# Computed Sequence Changes in a Nanobody Against a GNAT Family Acetyltransferase

The surface covered here combines a greasy patch with a strongly basic edge. It belongs to a GNAT family acetyltransferase from Desulfobacula sp., a member of a family that transfers acetyl groups from acetyl-CoA, and the binder is a nanobody. No binding has been measured: every structure and every outcome below is computed.

Target sequence: MVNLKTKIVKFNNSKHRNQVVDLWQTIFDYKAAHNSPEITIDNKIKNKDGLFFVVEIKQRVIGTVMAGYDGHRGWIYSLAVDPKFQRQGIGSNLLSFIQGKLIDIGCLKVNLQILEENKAVHRFYLTNGFSVEKRVSMGKKLLLKHQ

Starting nanobody sequence: QVQLQESGGGLVQAGGSLRLSCAASGGYSSLESMAWFRQAPGKAREFAAGIRLATGKTDYEDSVKGRFTISRDNAKNTMYLQMNSLKPEDTAVYYCAAAEEFFLNLRDVEDEYQYWGKGTQVTVSS

Predicted structure:
């Protein structure tokens, strides 16, 4: 059941920053300084792509989503819902909303990554129309000095 | 700065159809939630239909489900309400409302809509 005053708004650093930091520390595991909530927020703001949104209920942040579009694919990340507000369709609304924003800028396909062992998150995305693709995912850390 | 202008109201026989339009100027691209509210004579204004512009997902008041269809044309900065199988109890002033925020609940949040049109009269004769 969705609260009457629940809404999705653009992230505002002066208004939402501390609440987003607290939410992400509750939900995500941060182990390295370059992955801290603060650094993640600052880097996203520097991108200036406008693809960072929060869910508010009476000025309280209870959810987040980030997306990116590189001209080839959209990407979704930092999708979070306060555990006290889960099972109310907030995650699915965030997902539908951010897909709509990606469509508006010409994105035709969106991808994401899930830890292989996280079955609950896997089921969530399947329920929301995503499918597993037969791809090998490869990553490489780049040197901080180069950044 | 956003201004909403309704059109398409009028007099129609019961069982007939009307299509209402709500044209937005001065910032349609900033809008995320839109709705039609209606006010029958002597009654409080009530939600009839709403749409979330980013997703196209809609909601309807129970008494109009299956008869009314809300839609939008973003290229024309316009929202529509197709009203079929009209009844005398649909007689009301119909208001276009909009907000820059994406509401998870479109209906019971009348006080959250930021922009309102002046309304268009729909009269359904028996």
């Amino acid at each position: 059941m969705v609260n009457l005053k629940t809404k999705i708004v653009k992230f505002n650093n002066s208004k939402h920053r501390n609440q987003v930091v607290d939410l992400w520390q509750t939900i995500f595991d941060y182990k390295a300084a370059h992955n801290s909530p603060e650094i993640t927020i600052d880097n996203k703001i520097k991108n200036k792509d406008g693809l960072f949104f929060v869910v508010e209920i009476k000025q309280r942040v209870i959810g987040t989503v980030m997306a990116g579009y590189d001209g080839h694919r959209g990407w979704i990340y930092s999708l979070a819902v306060d555990p006290k507000f889960q099972r109310q369709g907030i995650g699915s609304n965030l997902l539908s909303f951010i897909q709509g924003k990606l469509i508006d800028i010409g994105c035709l396909k969106v991808n994401l990554q899930i830890l292989e062992e996280n079955k609950a998150v896997h089921r969530f995305y399947l329920t929301n129309g995503f499918s597993v693709e037969k791809r090998v995912s490869m990553g490489k850390k780049l040197l901080l000095k180069h950044q | 700065q956003v201004q909403l202008q309704e059109s398409g109201g009028g007099l129609v026989q019961a069982g007939g159809s009307l299509r209402l339009s709500c044209a937005a100027s001065g910032g349609y691209s900033s809008l995320e939630s839109m709705a039609w509210f209606r006010q029958a004579p002597g009654k409080a204004r009530e939600f009839a239909a709403g749409i979330r512009l980013a997703t196209g997902k809609t909601d309807y008041e129970d008494s109009v489900k299956g008869r009314f269809t809300i839609s939008r044309d973003n290229a024309k900065n316009t929202m529509y309400l197709q009203m079929n199988s009209l009844k005398p109890e649909d007689t009301a002033v119909y208001y276009c409302a909009a907000a820059e925020e994406f509401f998870l609940n479109l209906r019971d949040v009348e006080d959250e809509y930021q922009y309102w049109g002046k309304g268009t009269q729909v009269t359904v004769s028996s």

Residues are numbered sequentially along each chain, not by an antibody scheme. On the target, one helix supplies Ile90, Asn93, Ser96, Phe97, Gly100 and Lys101. A neighboring strand and the loop before it supply Val2, Leu4, Lys5, Thr6, Lys7, Ile8 and Val9. In the starting model, the binder's CDR3 lies along the strand and loop, with Leu104 making the broadest contact, while CDR1 and CDR2 reach the helix. Acidic binder residues face the target's lysines.

## 1. E32L + F102H

The first step makes two swaps. Binder Glu32, in CDR1, forms a salt bridge with target Lys101. Binder Phe102, in CDR3, packs against target Ile8 and Phe97, and its backbone hydrogen-bonds to the backbone of Ile8.

E32L + F102H, placed in the starting design, is predicted to shift binding to the target favorably, and both swaps are carried forward. Leu32 exchanges the salt bridge for packing against target Phe97, while His102 keeps all the contacts of the old phenylalanine. A nonpolar side chain plausibly suits Phe97, but the pair does not show which swap matters more.

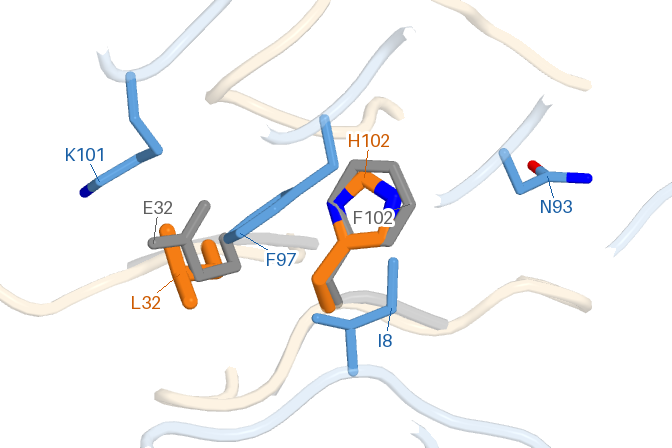
Close-up of E32L and F102H, old side chains gray and new ones orange, with target residues Ile8, Asn93, Phe97 and Lys101 in blue. Only one of the repeated predictions is pictured each time, with dashes for its possible hydrogen bonds; the text goes by what most predictions agree on, which may be fewer bonds.

## 2. F103Y

Binder Phe103, in CDR3, packs against target Lys7. The swap to tyrosine keeps the aromatic ring and adds a hydroxyl.

Variant F103Y: predicted target affinity versus the best design so far, much lower. The swap is dropped. Tyr103 touches both Lys5 and Lys7, and His102 gains a hydrogen bond to target Asn93. However, binder Leu32 and Ala54 lose their packing on Phe97, and Thr55 loses Ser96. The likely cost is this weaker hold on the helix, which the local gains do not offset.

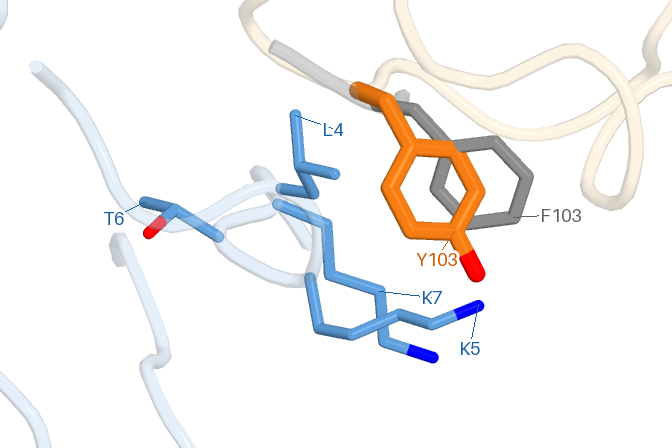
Close-up of F103Y with target residues Leu4, Lys5, Thr6 and Lys7.

## 3. H102N + D108I

Both swaps are in CDR3. Binder His102 packs on target Ile8 and Phe97 and holds the backbone hydrogen bond to Ile8; binder Asp108 rests against target Leu4.

In the event of H102N + D108I, affinity for the target will probably decrease sharply, so the best design so far stands. The model does not place either new side chain reliably, so their contacts cannot be read. Asparagine lacks histidine's aromatic ring, which may weaken packing at 102, but the separate effects remain unknown.

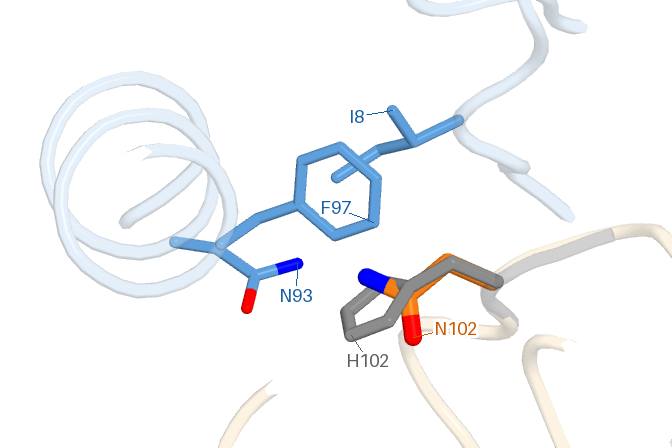
Close-up of H102N with target residues Ile8, Asn93 and Phe97.

## 4. R52Q

Binder Arg52, in CDR2, has no lasting contact with the target. Glutamine replaces its positive charge with a neutral polar group.

R52Q, placed in the best design so far, is predicted to shift binding favorably, and it is carried forward. Gln52 makes no lasting contact either, and binder Val109 loses its packing on target Leu4, so the contacts do not explain the gain. One possibility is charge: removing a positive group may reduce repulsion from the lysine-rich target surface.

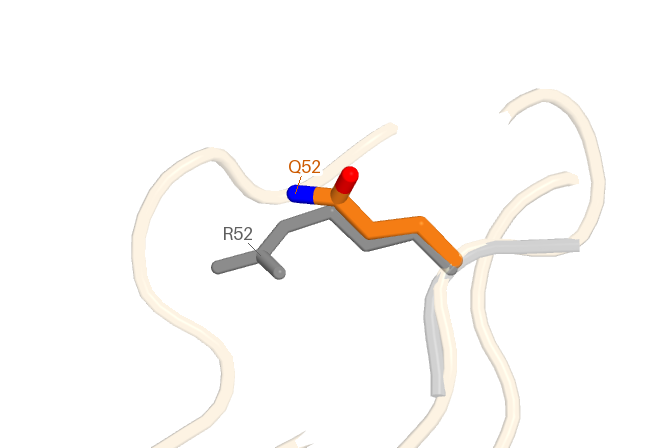
Close-up of R52Q, with no target residue close enough to be drawn.

## 5. F103L + D108A

This step returns to two CDR3 positions. Binder Phe103 packs on target Lys7, and Asp108 on target Leu4.

Variant F103L + D108A: predicted target affinity versus the best design so far, much lower. Neither swap is kept. Leu103 still packs on Lys7, but Ala108 has only a faint contact with Leu4, and binder Asp111 loses its salt bridge with target Lys5. That lost charge pairing is a plausible part of the penalty, though the two swaps cannot be separated.

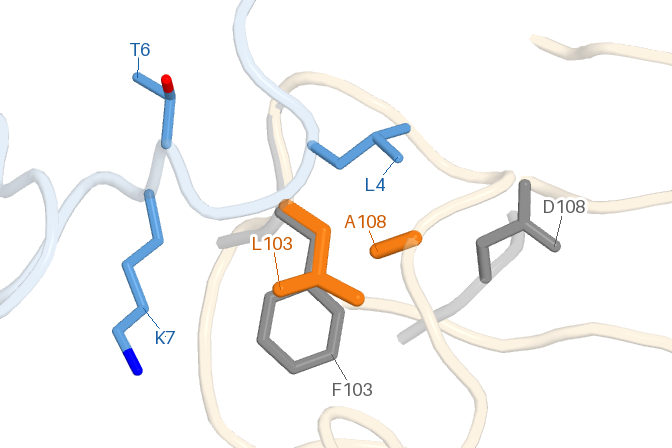
Close-up of F103L and D108A with target residues Leu4, Thr6 and Lys7.

## 6. T55V + E101G

Binder Thr55, in CDR2, packs on target Ser96. Binder Glu101, in CDR3, packs on target Lys7 and Val9 and forms a salt bridge with Lys7.

In the event of T55V + E101G, affinity for the target will probably increase, and both swaps join the best design so far. Yet the contacts become thinner: Val55 lightly meets Ser96 and Phe97, Gly101 lightly meets Ile8 and Val9, and binder Glu112 loses its salt bridge with Lys5 while keeping the one with Lys7. The contacts therefore do not account for the gain. A small nonpolar side chain near Phe97 may help, but this pair cannot confirm it.

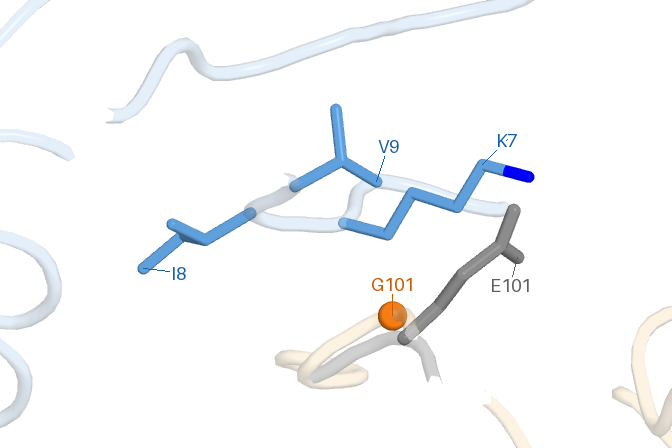
Close-up of E101G with target residues Lys7, Ile8 and Val9.

## 7. S29F + D111F

Binder Ser29, in CDR1, makes slight contact with target Lys101. Binder Asp111, in CDR3, forms a salt bridge with target Lys5. Both become phenylalanine.

S29F + D111F, placed in the best design so far, is predicted to shift binding strongly in the unfavorable direction, and it is not kept. Neither phenylalanine has a reliable modelled position. The swap at 111 does remove a negative charge that pairs with Lys5, a reasonable source of some of the loss, but the share due to S29F is unknown.

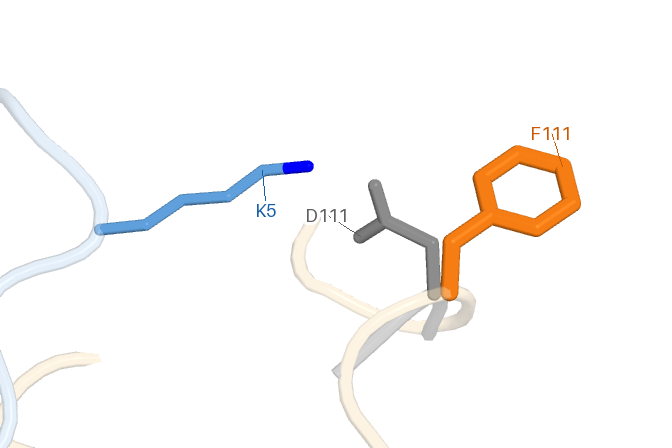
Close-up of D111F, laid onto the earlier design's pose, with target residue Lys5.

## 8. H102F

This single swap restores the starting residue at 102. Binder His102 packs on target Ile8 and Phe97, with its backbone hydrogen-bonded to Ile8.

Variant H102F: predicted target affinity versus the best design so far, lower. Histidine stays. Phe102 reproduces the same contacts, so they do not explain the difference. Histidine's more polar ring may suit this partly exposed, mixed surface better, but that is only an inference.

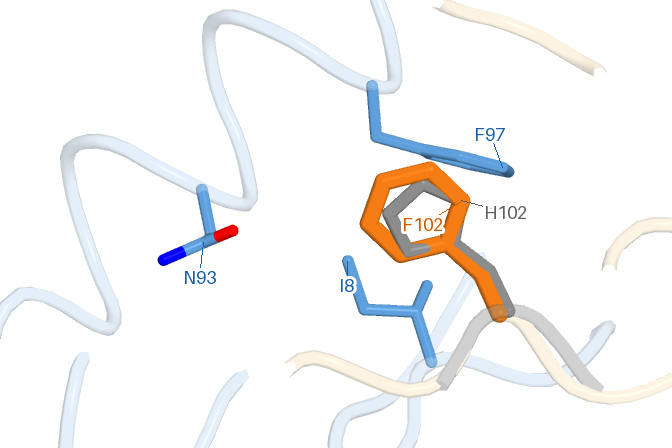
Close-up of H102F with target residues Ile8, Asn93 and Phe97.

## 9. H102E + L104M

Binder His102 has the contacts just described. Its neighbor Leu104 packs on target Val2, Thr6, Lys7, Ile8, Ile90 and Asn93, and its backbone hydrogen-bonds to Thr6.

In the event of H102E + L104M, affinity for the target will probably decrease by a wide margin, and the best design so far is unchanged. Glu102 keeps the contacts of His102. Met104 keeps the backbone bond but packs only on Thr6, Ile90 and Asn93. The narrower contact at 104 is a likely contributor, although the acidic swap at 102 may also matter.

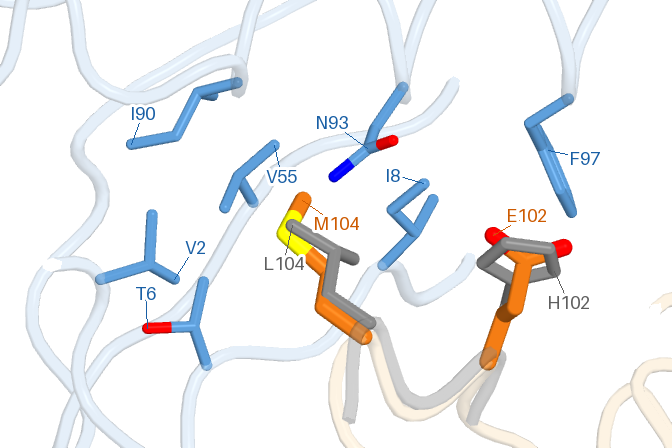
Close-up of H102E and L104M with target residues Val2, Thr6, Ile8, Val55, Ile90, Asn93 and Phe97.

## 10. L32I + V109I

Binder Leu32, in CDR1, packs on target Phe97. Binder Val109, in CDR3, makes slight contact with target Lys5.

L32I + V109I, placed in the best design so far, is predicted to shift binding strongly in the unfavorable direction, and neither swap is kept. Ile109 gains packing on Leu4, but Ile32 has no lasting contact. Elsewhere, Phe103 gains Lys5, Leu104 loses Lys7, and Glu112 moves its salt bridge from Lys7 to Lys5. The missing packing on Phe97 may contribute, but the pair leaves the cause open.

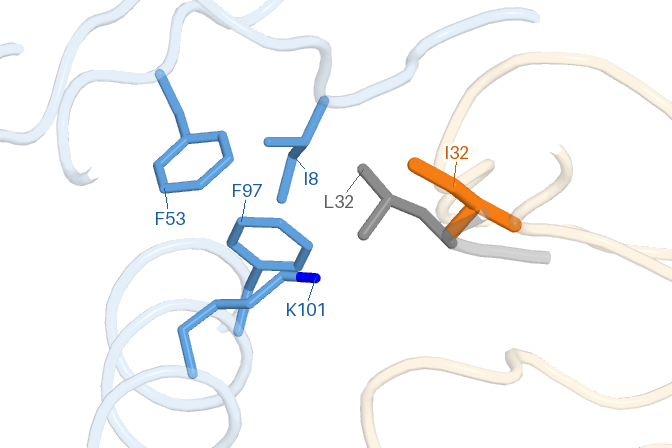
Close-up of L32I with target residues Ile8, Phe53, Phe97 and Lys101.

## 11. L104Y

Binder Leu104 is changed alone here, putting its broad packing and its backbone bond to target Thr6 to the test.

Variant L104Y: predicted target affinity versus the best design so far, lower. Leucine remains. Tyr104 keeps the backbone bond and its contacts with Val2, Thr6 and Asn93, but loses Lys7, Ile8 and Ile90. The larger, more polar side chain probably matches the nonpolar part of this site less well.

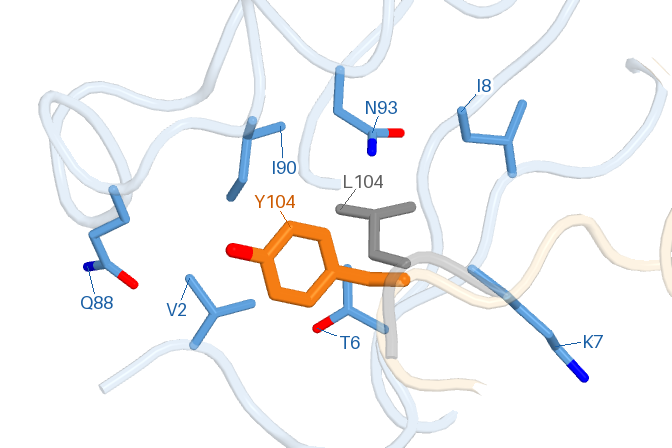
Close-up of L104Y with target residues Val2, Thr6, Lys7, Ile8, Gln88, Ile90 and Asn93.

## 12. A54V

Binder Ala54, in CDR2, packs on target Phe97. Valine is slightly larger and equally nonpolar.

In the event of A54V, affinity for the target will probably stay put, and alanine is retained. Val54 keeps Phe97 and adds contacts with Gly100 and Lys101. The modelled contacts do not show why this extra packing brings no gain.

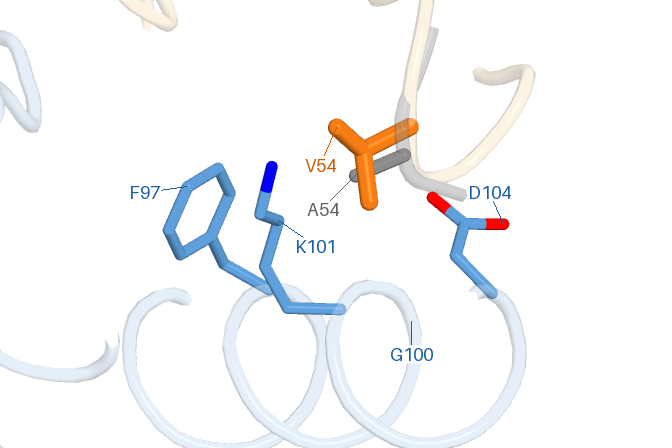
Close-up of A54V with target residues Phe97, Gly100, Lys101 and Asp104.

## 13. E112I

Binder Glu112, in CDR3, packs on target Lys5 and forms a salt bridge with target Lys7. Isoleucine removes the charge.

E112I, placed in the best design so far, is predicted to shift binding strongly in the unfavorable direction, so glutamate stays. Ile112 only grazes Lys5. Phe103 gains Lys5 and Val109 gains Leu4, while Leu104 loses Lys7. Losing the negative charge beside two lysines is the likely reason.

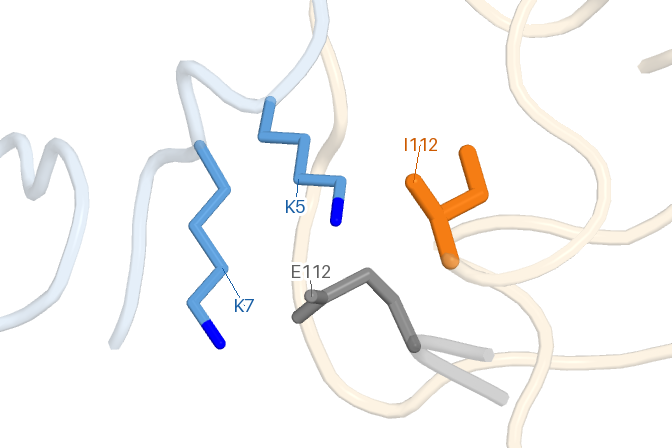
Close-up of E112I with target residues Lys5 and Lys7.

## 14. F103I + D111E

Binder Phe103 packs on target Lys7, and binder Asp111 forms a salt bridge with target Lys5. The second swap preserves the charge.

Variant F103I + D111E: predicted target affinity versus the best design so far, lower. Both swaps are set aside. Glu111 keeps the salt bridge and also packs on Lys5, whereas Ile103 only lightly meets Thr6 and Lys7. Loss of the aromatic ring at 103 is the more plausible cause, but the longer acid at 111 is not cleared.

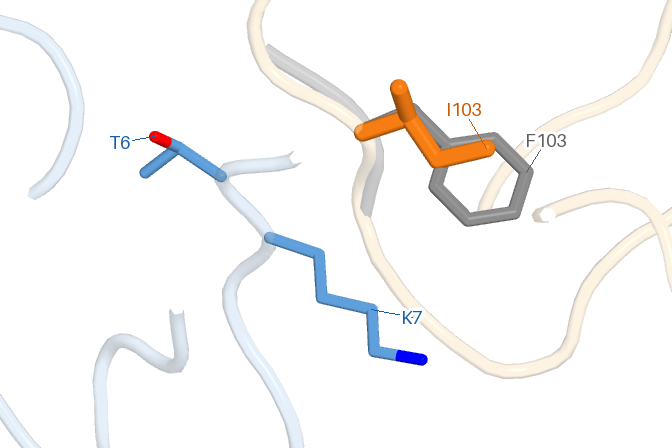
Close-up of F103I with target residues Thr6 and Lys7.

## 15. L32I + L104F

Binder Leu32 packs on target Phe97, and binder Leu104 makes its broad CDR3 contact.

In the event of L32I + L104F, affinity for the target will probably decrease substantially, and both leucines stay. Ile32 retains Phe97 this time. Phe104 keeps the Thr6 backbone bond and most of the packing, losing Val2 and gaining the target's own Val55. The contacts do not explain so large a drop; the changed side-chain shapes may fit less well.

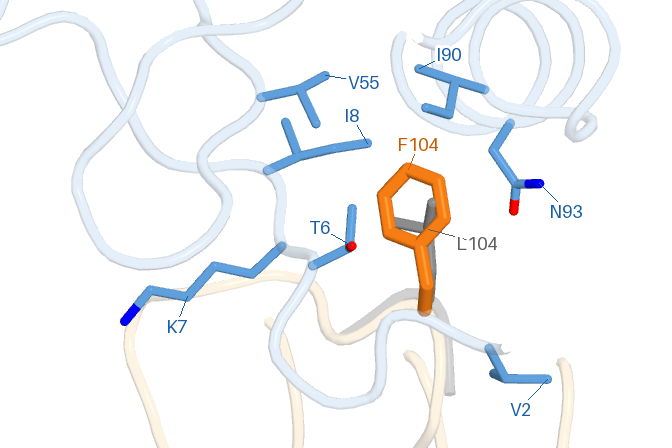
Close-up of L104F with target residues Val2, Thr6, Lys7, Ile8, Val55, Ile90 and Asn93.

## 16. V55M

Binder Val55, in CDR2, makes light contact with target Ser96 and Phe97. Methionine is also nonpolar, but longer and more flexible.

V55M, placed in the best design so far, is predicted to shift binding strongly in the unfavorable direction, and valine stays. Met55 packs on Gly100 instead of meeting Ser96 and Phe97. The longer side chain probably suits this spot poorly.

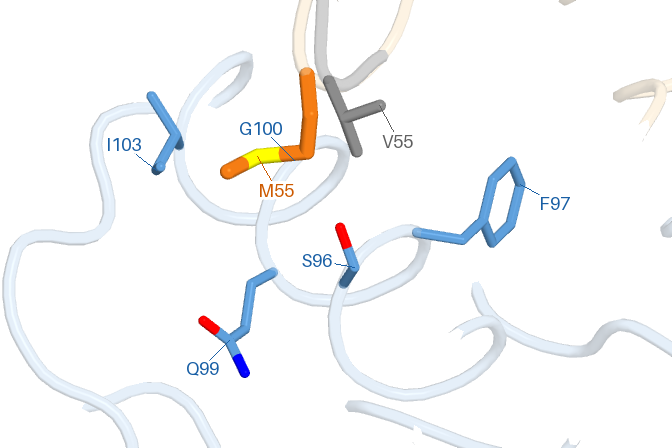
Close-up of V55M with target residues Ser96, Phe97, Gln99, Gly100 and Ile103.

## The resulting design

The best design overall is the one reached at step 6, carrying E32L, R52Q, T55V, E101G and F102H. Its predicted affinity is far higher than that of the starting design, and its interface is modelled with confidence.

Final nanobody sequence: QVQLQESGGGLVQAGGSLRLSCAASGGYSSLLSMAWFRQAPGKAREFAAGIQLAVGKTDYEDSVKGRFTISRDNAKNTMYLQMNSLKPEDTAVYYCAAAEGHFLNLRDVEDEYQYWGKGTQVTVSS

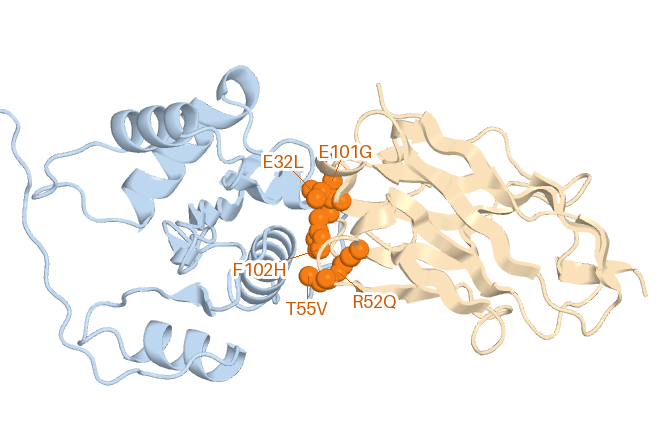
The whole final complex, target pale blue and binder pale orange, with the side chains that differ from the start as orange spheres.

## What this target wants from a binder

The predictions favor a CDR3 that joins nonpolar contact to negative charge. At 104, leucine is preferred: tyrosine alone is worse, and methionine and phenylalanine fare badly in pairs. At 103, phenylalanine is favored over tyrosine, and less certainly over leucine and isoleucine. At 102, histidine outperforms phenylalanine, while asparagine and glutamate appear only in losing pairs.

Acidic side chains suit the lysine edge formed by target Lys5 and Lys7. Glutamate at 112 has the clearest support; aspartate at 111 is supported only through paired swaps. Negative charge is not needed everywhere, since E101G belongs to a favorable pair.

Facing target Phe97, the predictions favor leucine at 32 and a small nonpolar residue at 54. Valine suits 55 better than methionine. Near this basic surface, neutral glutamine at 52 is preferred to arginine. The changes to avoid are removing the acid at 112, enlarging 55, and altering the leucine at 104. Added contacts alone are a poor guide, as F103Y and A54V show.